# Interface edits in a minibinder against a CBS domain protein

Target, a CBS domain protein from Rhodospirillales: MTVQAILNVKGSDVVSVLPGERIAGAVRLMMTHGIGAVLVRDEIGVVVGILSERDVMRALAREGAACLDASVASLATRDVICCQPEDGIGHVMGLMTRGRFRHLPVMRDGTLAGLVSIGDIVKHRLAEVETEARSLREYVATG

Starting binder, an 85-residue minibinder: GESDIDFFVSLFFFFARRLLDTLLELGGANSGSETYKSFEKVAKDIVKKLPEAFKEFLKGKISSEELFSVFESFFDKFDEQFDRI

Backbone model:
Amino acid sequence: MTVQAILNVKGSDVVSVLPGERIAGAVRLMMTHGIGAVLVRDEIGVVVGILSERDVMRALAREGAACLDASVASLATRDVICCQPEDGIGHVMGLMTRGRFRHLPVMRDGTLAGLVSIGDIVKHRLAEVETEARSLREYVATG
Amino acid sequence: GESDIDFFVSLFFFFARRLLDTLLELGGANSGSETYKSFEKVAKDIVKKLPEAFKEFLKGKISSEELFSVFESFFDKFDEQFDRI
């Protein structure tokens, strides 16, 4: 199972904001789209950061509602770890666990191909295990 | 103003719902493990503690910083359990 298989199911569209966008605006996009992170992309589409619900919650706990008026650039994680469509979901899950990342951009030849979350990884792993169990039951039943 | 309060309330419950949904999804994937039991425990704590913290905030007894600090502590608990998978 590869990252490409996840993108084939969830889609490749990624919600993004410019670095100058207000954190409140980014949160409204998260709420509208039902997602836990947005990418930060410059005017030519280069990924320069990621802002997650966790980042926002930490800022709210530290600074209160005043943080919502600050720019996304002031809070977003700039050292974004990415994966490739060909990566196995086990490899990506390892990256997320070891690095404490919940979301990874998917890059193909320097171009954004999508975004995968830990929830996506777990969902597809569960489906994979269920398929294996069904195949084993069929094999036992015929053998 | 009132619109600011409405946005603040919506944001609080949006993040709370997302955390609970994630815990339930991960709990299902890890059924029968110690990790599953700990995700369920975190979910029960959220359902019990976050509404009470929100009521205290509305009564003016705690600040918005204090409210979101309680919420952040559940993200920390989530991270601790997640690292065990």
């Amino acid at each position: 199972m590869t990252v490409q298989a996840i993108l084939n199911v969830k889609g490749s569209d990624v919600v993004s904001v410019l670095p100058g966008e207000r954190i409140a605006g980014a949160v409204r996009l998260m709420m509208t789209h039902g997602i836990g992170a947005v990418l930060v992309r410059d005017e030519i589409g280069v990924v320069v950061g990621i802002l997650s619900e966790r980042d926002v919650m930490r800022a709210l706990a530290r600074e209160g509602a005043a943080c919502l008026d600050a720019s996304v650039a002031s809070l977003a994680t700039r050292d974004v770890i990415c994966c490739q469509p060909e990566d196995g979901i086990g490899h990506v899950m390892g990256l997320m666990t070891r690095g404490r990342f919940r979301h990874l951009p998917v890059m193909r030849d320097g171009t954004l191909a999508g975004l995968v979350s830990i929830g996506d990884i777990v969902k597809h792993r569960l489906a994979e295990v269920e398929t294996e169990a069904r195949s084993l039951r069929e094999y036992v039943a015929t053998g | 103003g009132e619109s600011d309060i409405d946005f603040f309330v919506s944001l609080f419950f949006f993040f709370a719902r997302r955390l609970l949904d994630t815990l339930l999804e991960l709990g299902g994937a890890n059924s029968g493990s110690e990790t599953y039991k700990s995700f369920e425990k975190v979910a029960k704590d959220i359902v019990k503690k976050l509404p009470e913290a929100f009521k205290e905030f509305l009564k003016g007894k705690i600040s918005s910083e204090e409210l979101f600090s309680v919420f952040e502590s559940f993200f920390d608990k989530f991270d601790e359990q997640f690292d065990r998978i």

The site was mostly helical. A hydrophobic patch that included target V27, M30, M31, V56, M57 and L60 lay beside charged target residues E53, R54, R58, R100 and R102, with a further nonpolar stretch at target I118 and V122. The binder approached with its first and third helices.

All structures and effects on binding reported here were computed, not measured. Each candidate was made from, and compared with, the best design so far, called the template. Residues belong to the binder unless labelled as the target's.

## R18P + F71Y

R18P + F71Y was predicted to leave the binder far less able to bind. R18 had formed a salt bridge with target E53 and a hydrogen bond to the backbone of target G34, while F71 lay against target M57. No reliable pose emerged. Proline can make neither of arginine's bonds and disrupts helices, although the tyrosine may also have contributed.

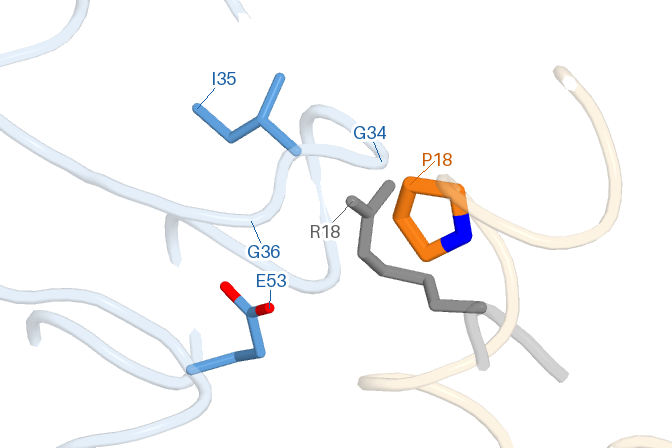
R18P near target G34, I35, G36 and E53, with the old side chain gray, the new one orange and target residues blue. Only one of the repeated predictions is pictured each time, with dashes for its possible hydrogen bonds; the description keeps to bonds found in a majority of the models.

## E25L + E72Y

With E25L + E72Y, modelled binding was stronger than in the template. E25 had only grazed target K123, whereas leucine settled against target V122, K123 and L126. Y72 exchanged a salt bridge with target R58 for a hydrogen bond and also reached target M57. Added nonpolar contact probably helped, though neither edit was tested alone. This candidate became the template.

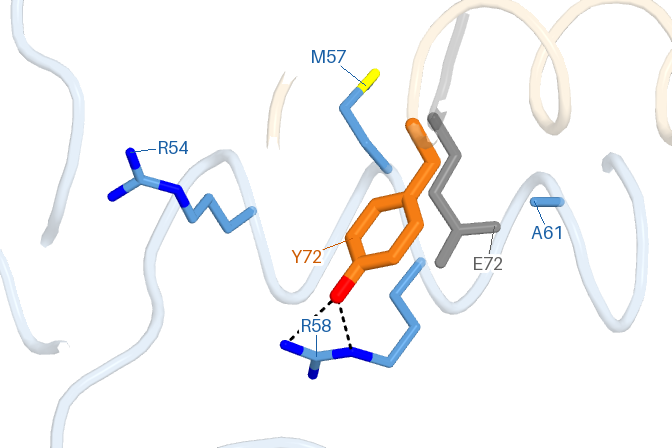
E72Y with target R54, M57, R58 and A61.

## L11E + R18S + S69T

For L11E + R18S + S69T, predicted binding deteriorated sharply. The complex could not be modelled with confidence. Glutamate put a charge where L11 had met target V27 and L60, and serine is too short to replace the R18 salt bridge, so either could have been responsible. S69 had been peripheral, just brushing target A61.

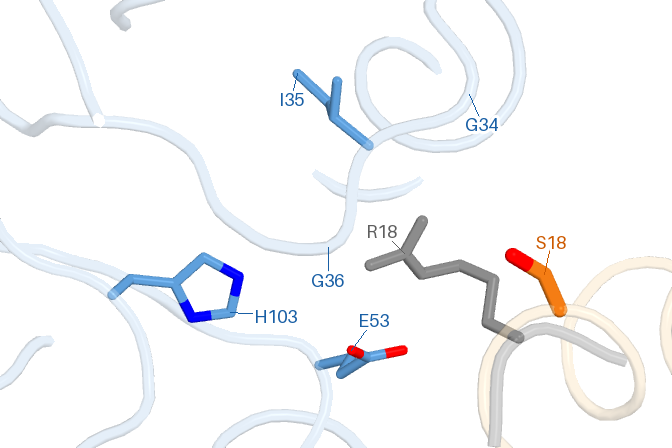
R18S, laid onto the template's pose, with target G34, I35, G36, E53 and H103.

## F8Y + L11A + F78V

F8Y + L11A + F78V roughly retained the template's computed affinity. Y8 kept the contacts with target A65 and L68, A11 touched target M31 instead of V27 and L60, and V78 lost contact with target R102. Large side chains at 11 and 78 thus appeared dispensable in this combination. The template was kept.

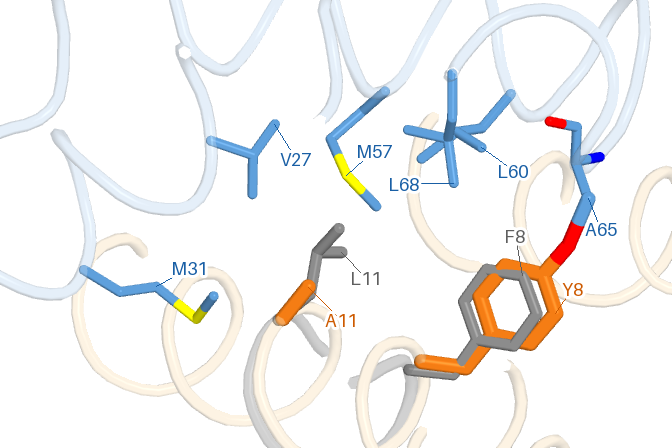
L11A and F8Y with target V27, M31, M57, L60, A65 and L68.

## F15Y

F15Y was expected to make the binder much less able to bind. F15 had nestled among target V27, M30, E53 and M57, and the tyrosine variant had no dependable pose. Only a hydroxyl had been added, suggesting that this largely nonpolar pocket lacked either room or a hydrogen-bond partner for it.

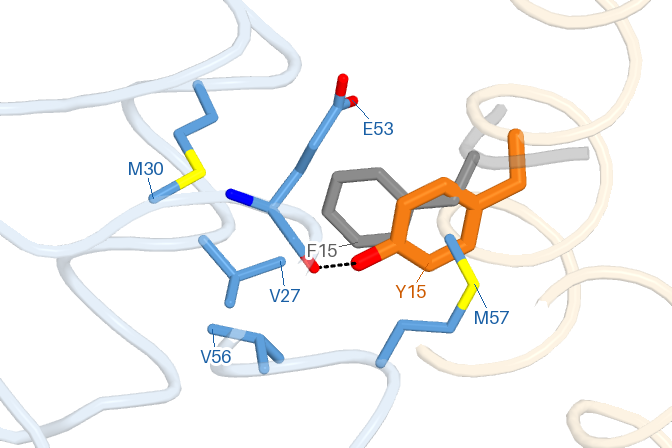
F15Y with target V27, M30, E53, V56 and M57.

## F71L

In the F71L variant, the predicted association was stronger than in the template. Leucine kept the contact with target M57, while F15 shifted from target V27 and M30 toward V56, and F75 reached target E53. The smaller hydrophobic side chain may have let its neighbours settle more favorably. F71L was carried forward.

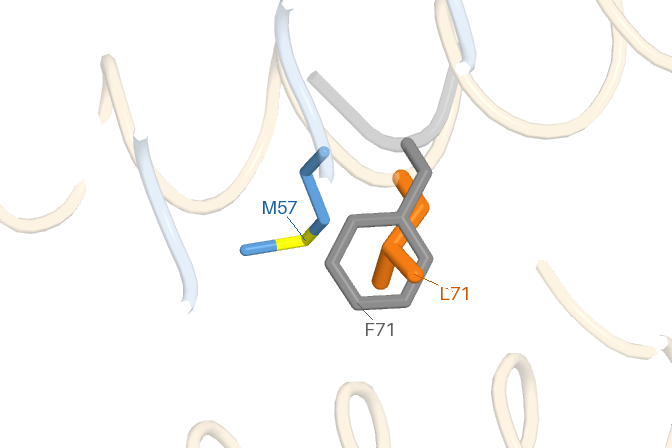
F71L beside target M57.

## F14I + F15V

With F14I + F15V, computed binding fell steeply. F14 had covered target M30, M31 and G34, and F15 had contacted target E53, V56 and M57. No convincing pose remained. Both replacements are hydrophobic but smaller and β-branched, so they probably filled the patch poorly and suited the helix less well.

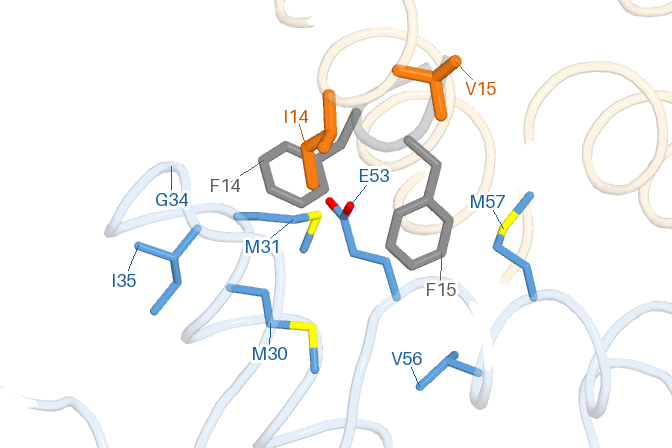
F14I and F15V with target M30, M31, G34, I35, E53, V56 and M57.

## F82H

Predicted affinity was greatly diminished by F82H. Phenylalanine had rested on target M93 and I118; histidine kept I118, lost M93 and hydrogen-bonded to target T97. The new bond apparently did not compensate for placing a polar ring on a hydrophobic surface.

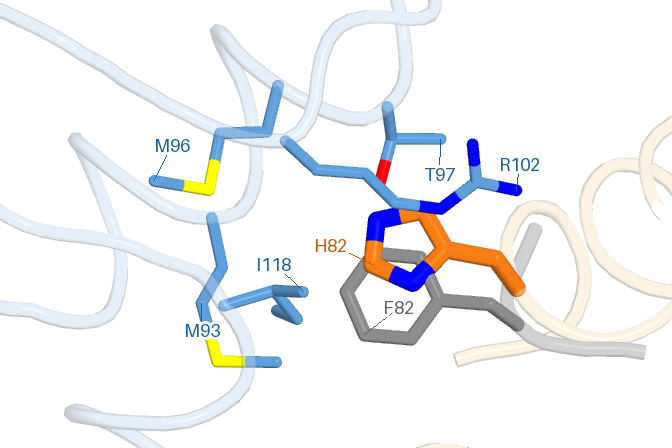
F82H with target M93, M96, T97, R102 and I118.

## F8I + R18L + D83L

F8I + R18L + D83L was predicted to leave the binder less able to bind. I8 still met target A65, but L18 only skimmed the target's G34–G36 loop and lacked arginine's polar bonds. L83 stayed on target T97 without the salt bridges to target R100 and R102. Lost charge pairing at either position was a plausible cause.

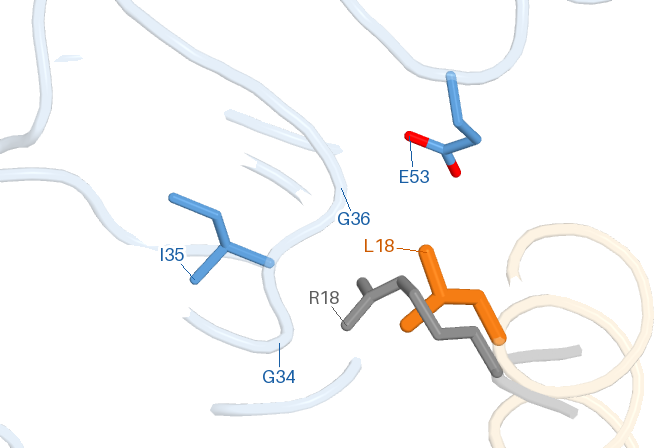
R18L with target G34, I35, G36 and E53.

## F14R + L26G + Y72W

In the F14R + L26G + Y72W variant, modelled binding was far weaker than in the template. No pose could be trusted. Arginine brought charge to target M30 and M31, glycine removed the side chain facing target V122, and tryptophan lacked the tyrosine hydroxyl beside target R58. Their separate effects were unresolved.

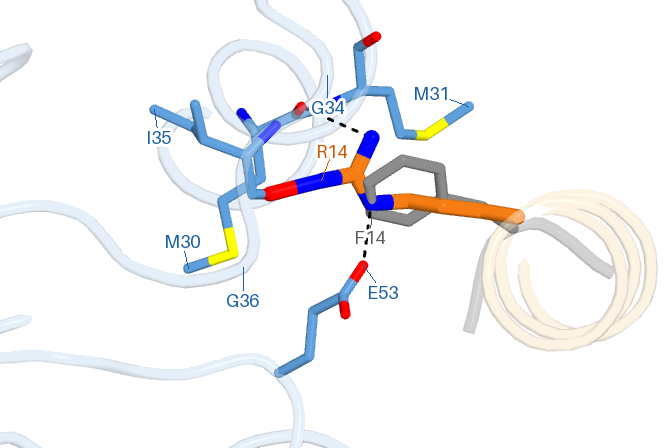
F14R with target M30, M31, G34, I35, G36 and E53.

## E65Q + F82A

For E65Q + F82A, predicted binding deteriorated. Q65 kept glutamate's contacts and added a hydrogen bond to the backbone of target R62. A82 touched target T97 but no longer reached target M93 or I118. Given the F82H result, loss of the phenyl ring was the likelier cause.

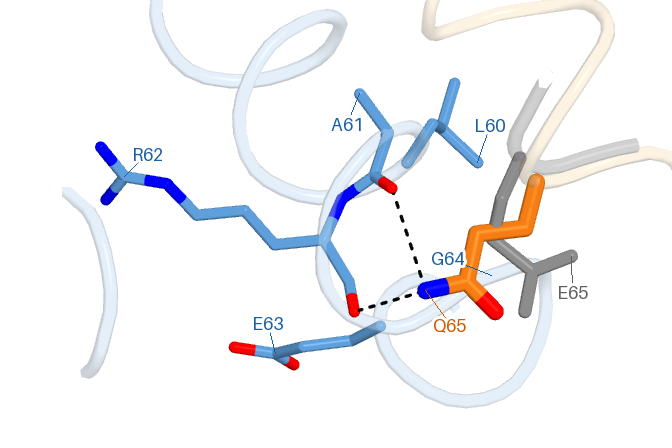
E65Q with target L60, A61, R62, E63 and G64.

## R18E + L26F

Computed affinity was severely reduced with R18E + L26F. The model gave no credible pose. Charge reversal at 18 probably turned attraction to target E53 into repulsion, though the bulkier F26 might also have crowded target V122.

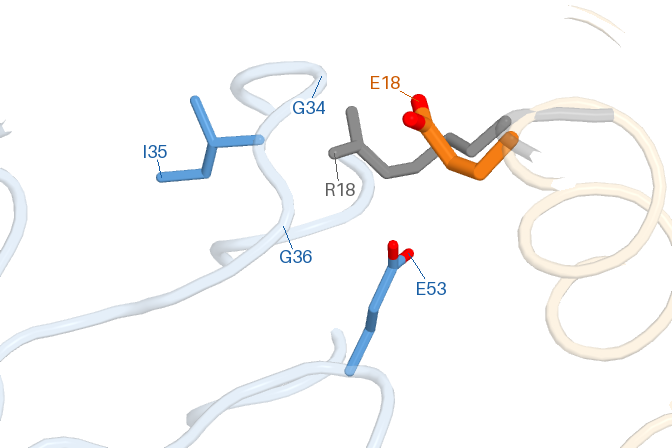
R18E with target G34, I35, G36 and E53.

## F14G + L25I + A29K

F14G + L25I + A29K was expected to leave the binder far less able to bind. G14 left target M30 and M31 without their aromatic partner, I25 kept target K123 but lost V122 and L126, and K29 gave up target L126 for a glancing contact with target E130. Every edit thus sacrificed nonpolar contact, which probably explained the decline.

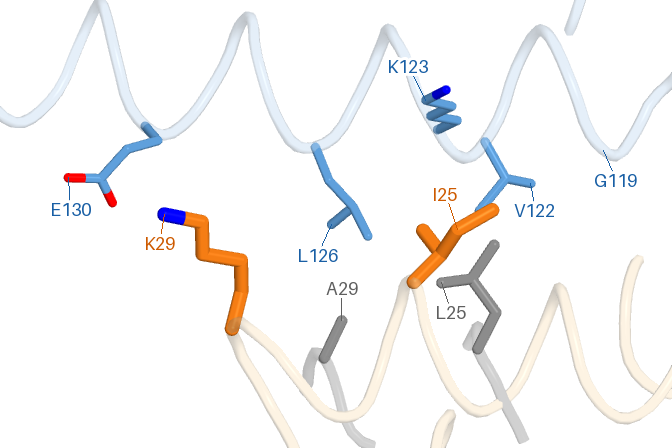
L25I and A29K with target G119, V122, K123, L126 and E130.

## E65P

With E65P, predicted binding was about as strong as in the template. Proline still touched target A61 and G64, losing only target E63. The glutamate seemed to contribute little here, and proline is often tolerated near the start of a helix. The template stayed unchanged.

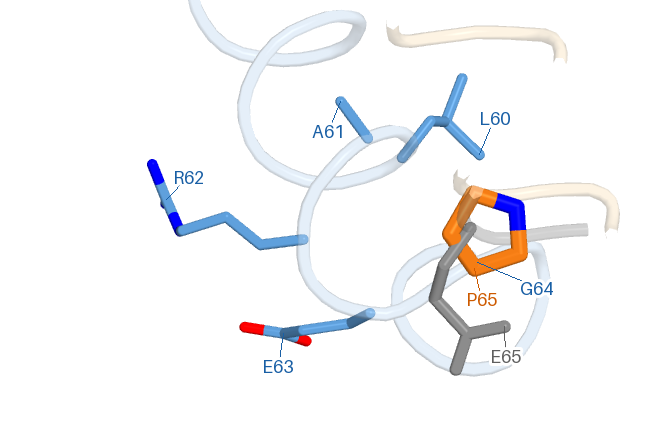
E65P with target L60, A61, R62, E63 and G64.

## F8L + D79S + D83P

Under F8L + D79S + D83P, modelled binding declined. L8 preserved the contact with target A65. S79 replaced salt bridges to target R54 and R102 with a hydrogen bond to R102, and P83 lost those to target R100 and R102. Removing acids from this arginine-rich surface was the likely cost, though proline may also have distorted the helix end.

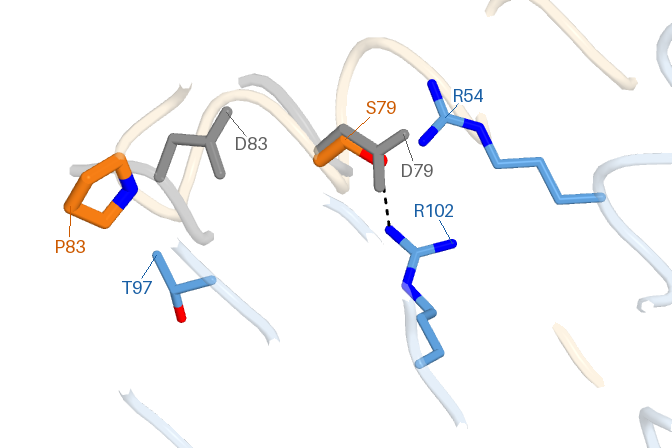
D83P and D79S, with the old binder laid onto the new pose, beside target R54, T97 and R102.

## F8L + E65P + F75N

F8L + E65P + F75N improved predicted affinity over the template. L8 again met target A65, and P65 touched only target G64. F75 had lain against target E53, R54 and M57; asparagine kept R54 and hydrogen-bonded to target R102. A small polar residue may have suited these charged surroundings better, and E65P alone had made little difference, but F75N was never isolated. All three edits entered the template.

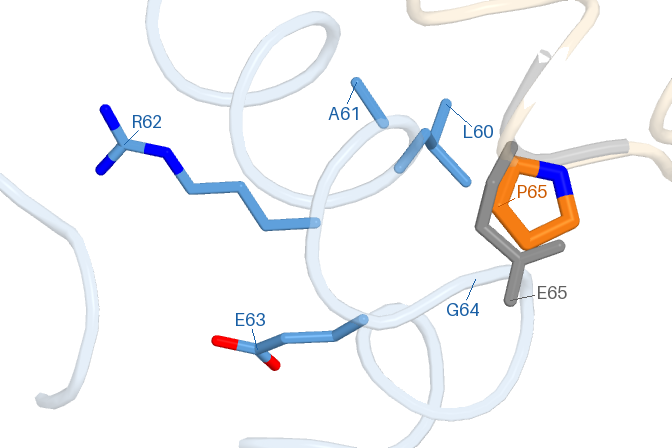
E65P with target L60, A61, R62, E63 and G64.

## R18S + F68I

R18S + F68I was predicted to make the binder much less able to bind. Its placement on the target became uncertain. Serine again removed the arginine that paired with target E53, and isoleucine reduced the side chain covering target L60 and A61. Every candidate lacking R18 had fared worse, although each carried other edits.

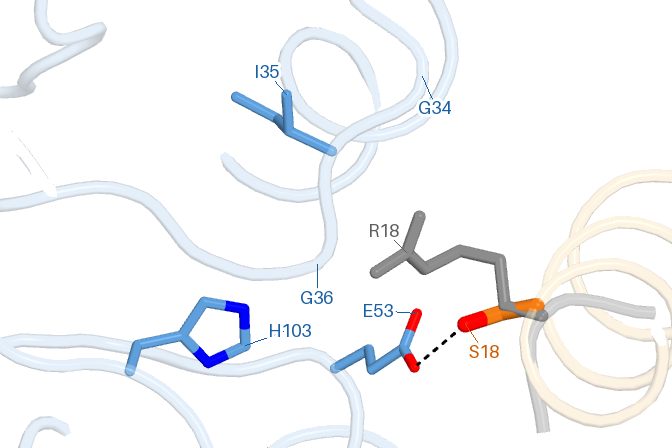
R18S with target G34, I35, G36, E53 and H103.

## F14R + A29P

In the F14R + A29P variant, computed binding was far weaker than in the template. R14 formed a salt bridge with target E53 and a hydrogen bond to the backbone of target M30, while P29 lost alanine's light contact with target V122 and L126. The new bonds were evidently insufficient; loss of the aromatic ring, helix distortion by proline, or both may have outweighed them.

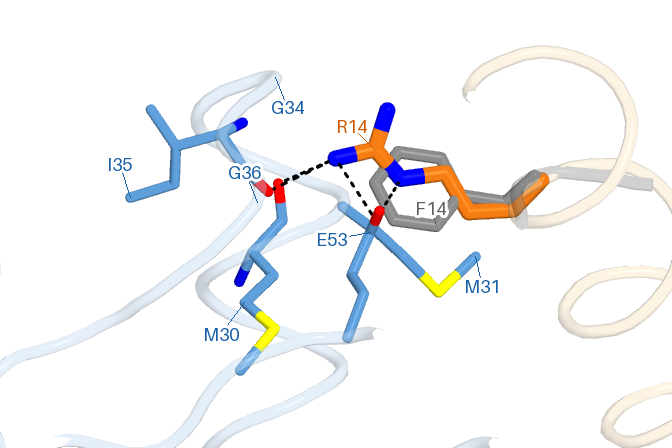
F14R with target M30, M31, G34, I35, G36 and E53.

## D79S

With D79S, predicted binding deteriorated. Aspartate had bridged target R54 and R102 and contacted target R100, whereas serine offered only a hydrogen bond to R102. This isolated edit suggested that the negative charge mattered, consistent with the earlier candidate containing D79S.

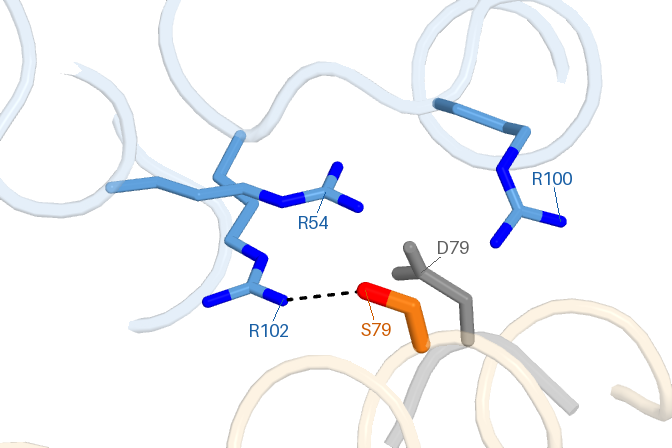
D79S with target R54, R100 and R102.

## Final design

The best design carried F8L + E25L + E65P + F71L + E72Y + F75N. It was predicted to bind far better than the starting binder, with a confidently modelled interface.

Final sequence: GESDIDFLVSLFFFFARRLLDTLLLLGGANSGSETYKSFEKVAKDIVKKLPEAFKEFLKGKISSPELFSVLYSFNDKFDEQFDRI

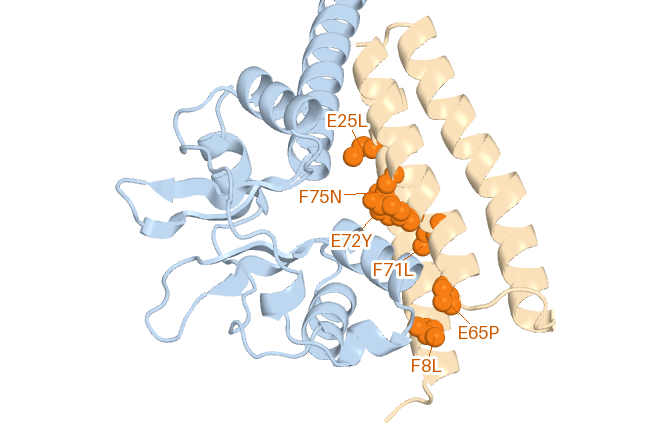
The final complex, with the target pale blue, the binder pale orange and side chains that differ from the start as orange spheres.

## What the predictions favor

The predictions favored hydrophobic side chains fitted to the target's nonpolar surfaces: phenylalanine at 15 against target V56 and M57, phenylalanine at 82 against target I118, and leucine rather than phenylalanine at 71. Single edits supported each of these. Combined edits also pointed to F14 over target M30 and M31, L25 near target V122, and Y72 along target M57 and R58.

Charged parts of the site favored complementary partners: aspartate at 79 between target R54 and R102 and, on evidence from combined edits, arginine at 18 for target E53 and G34, aspartate at 83 for target R100, and asparagine at 75. Positions 8 and 65 appeared permissive.

The changes to avoid were polar or smaller replacements at 14, 15 and 82, loss of the charges at 18 and 79, and probably proline within the first helix. A new hydrogen bond was no assurance of better predicted binding when it came at the expense of hydrophobic packing or a salt bridge.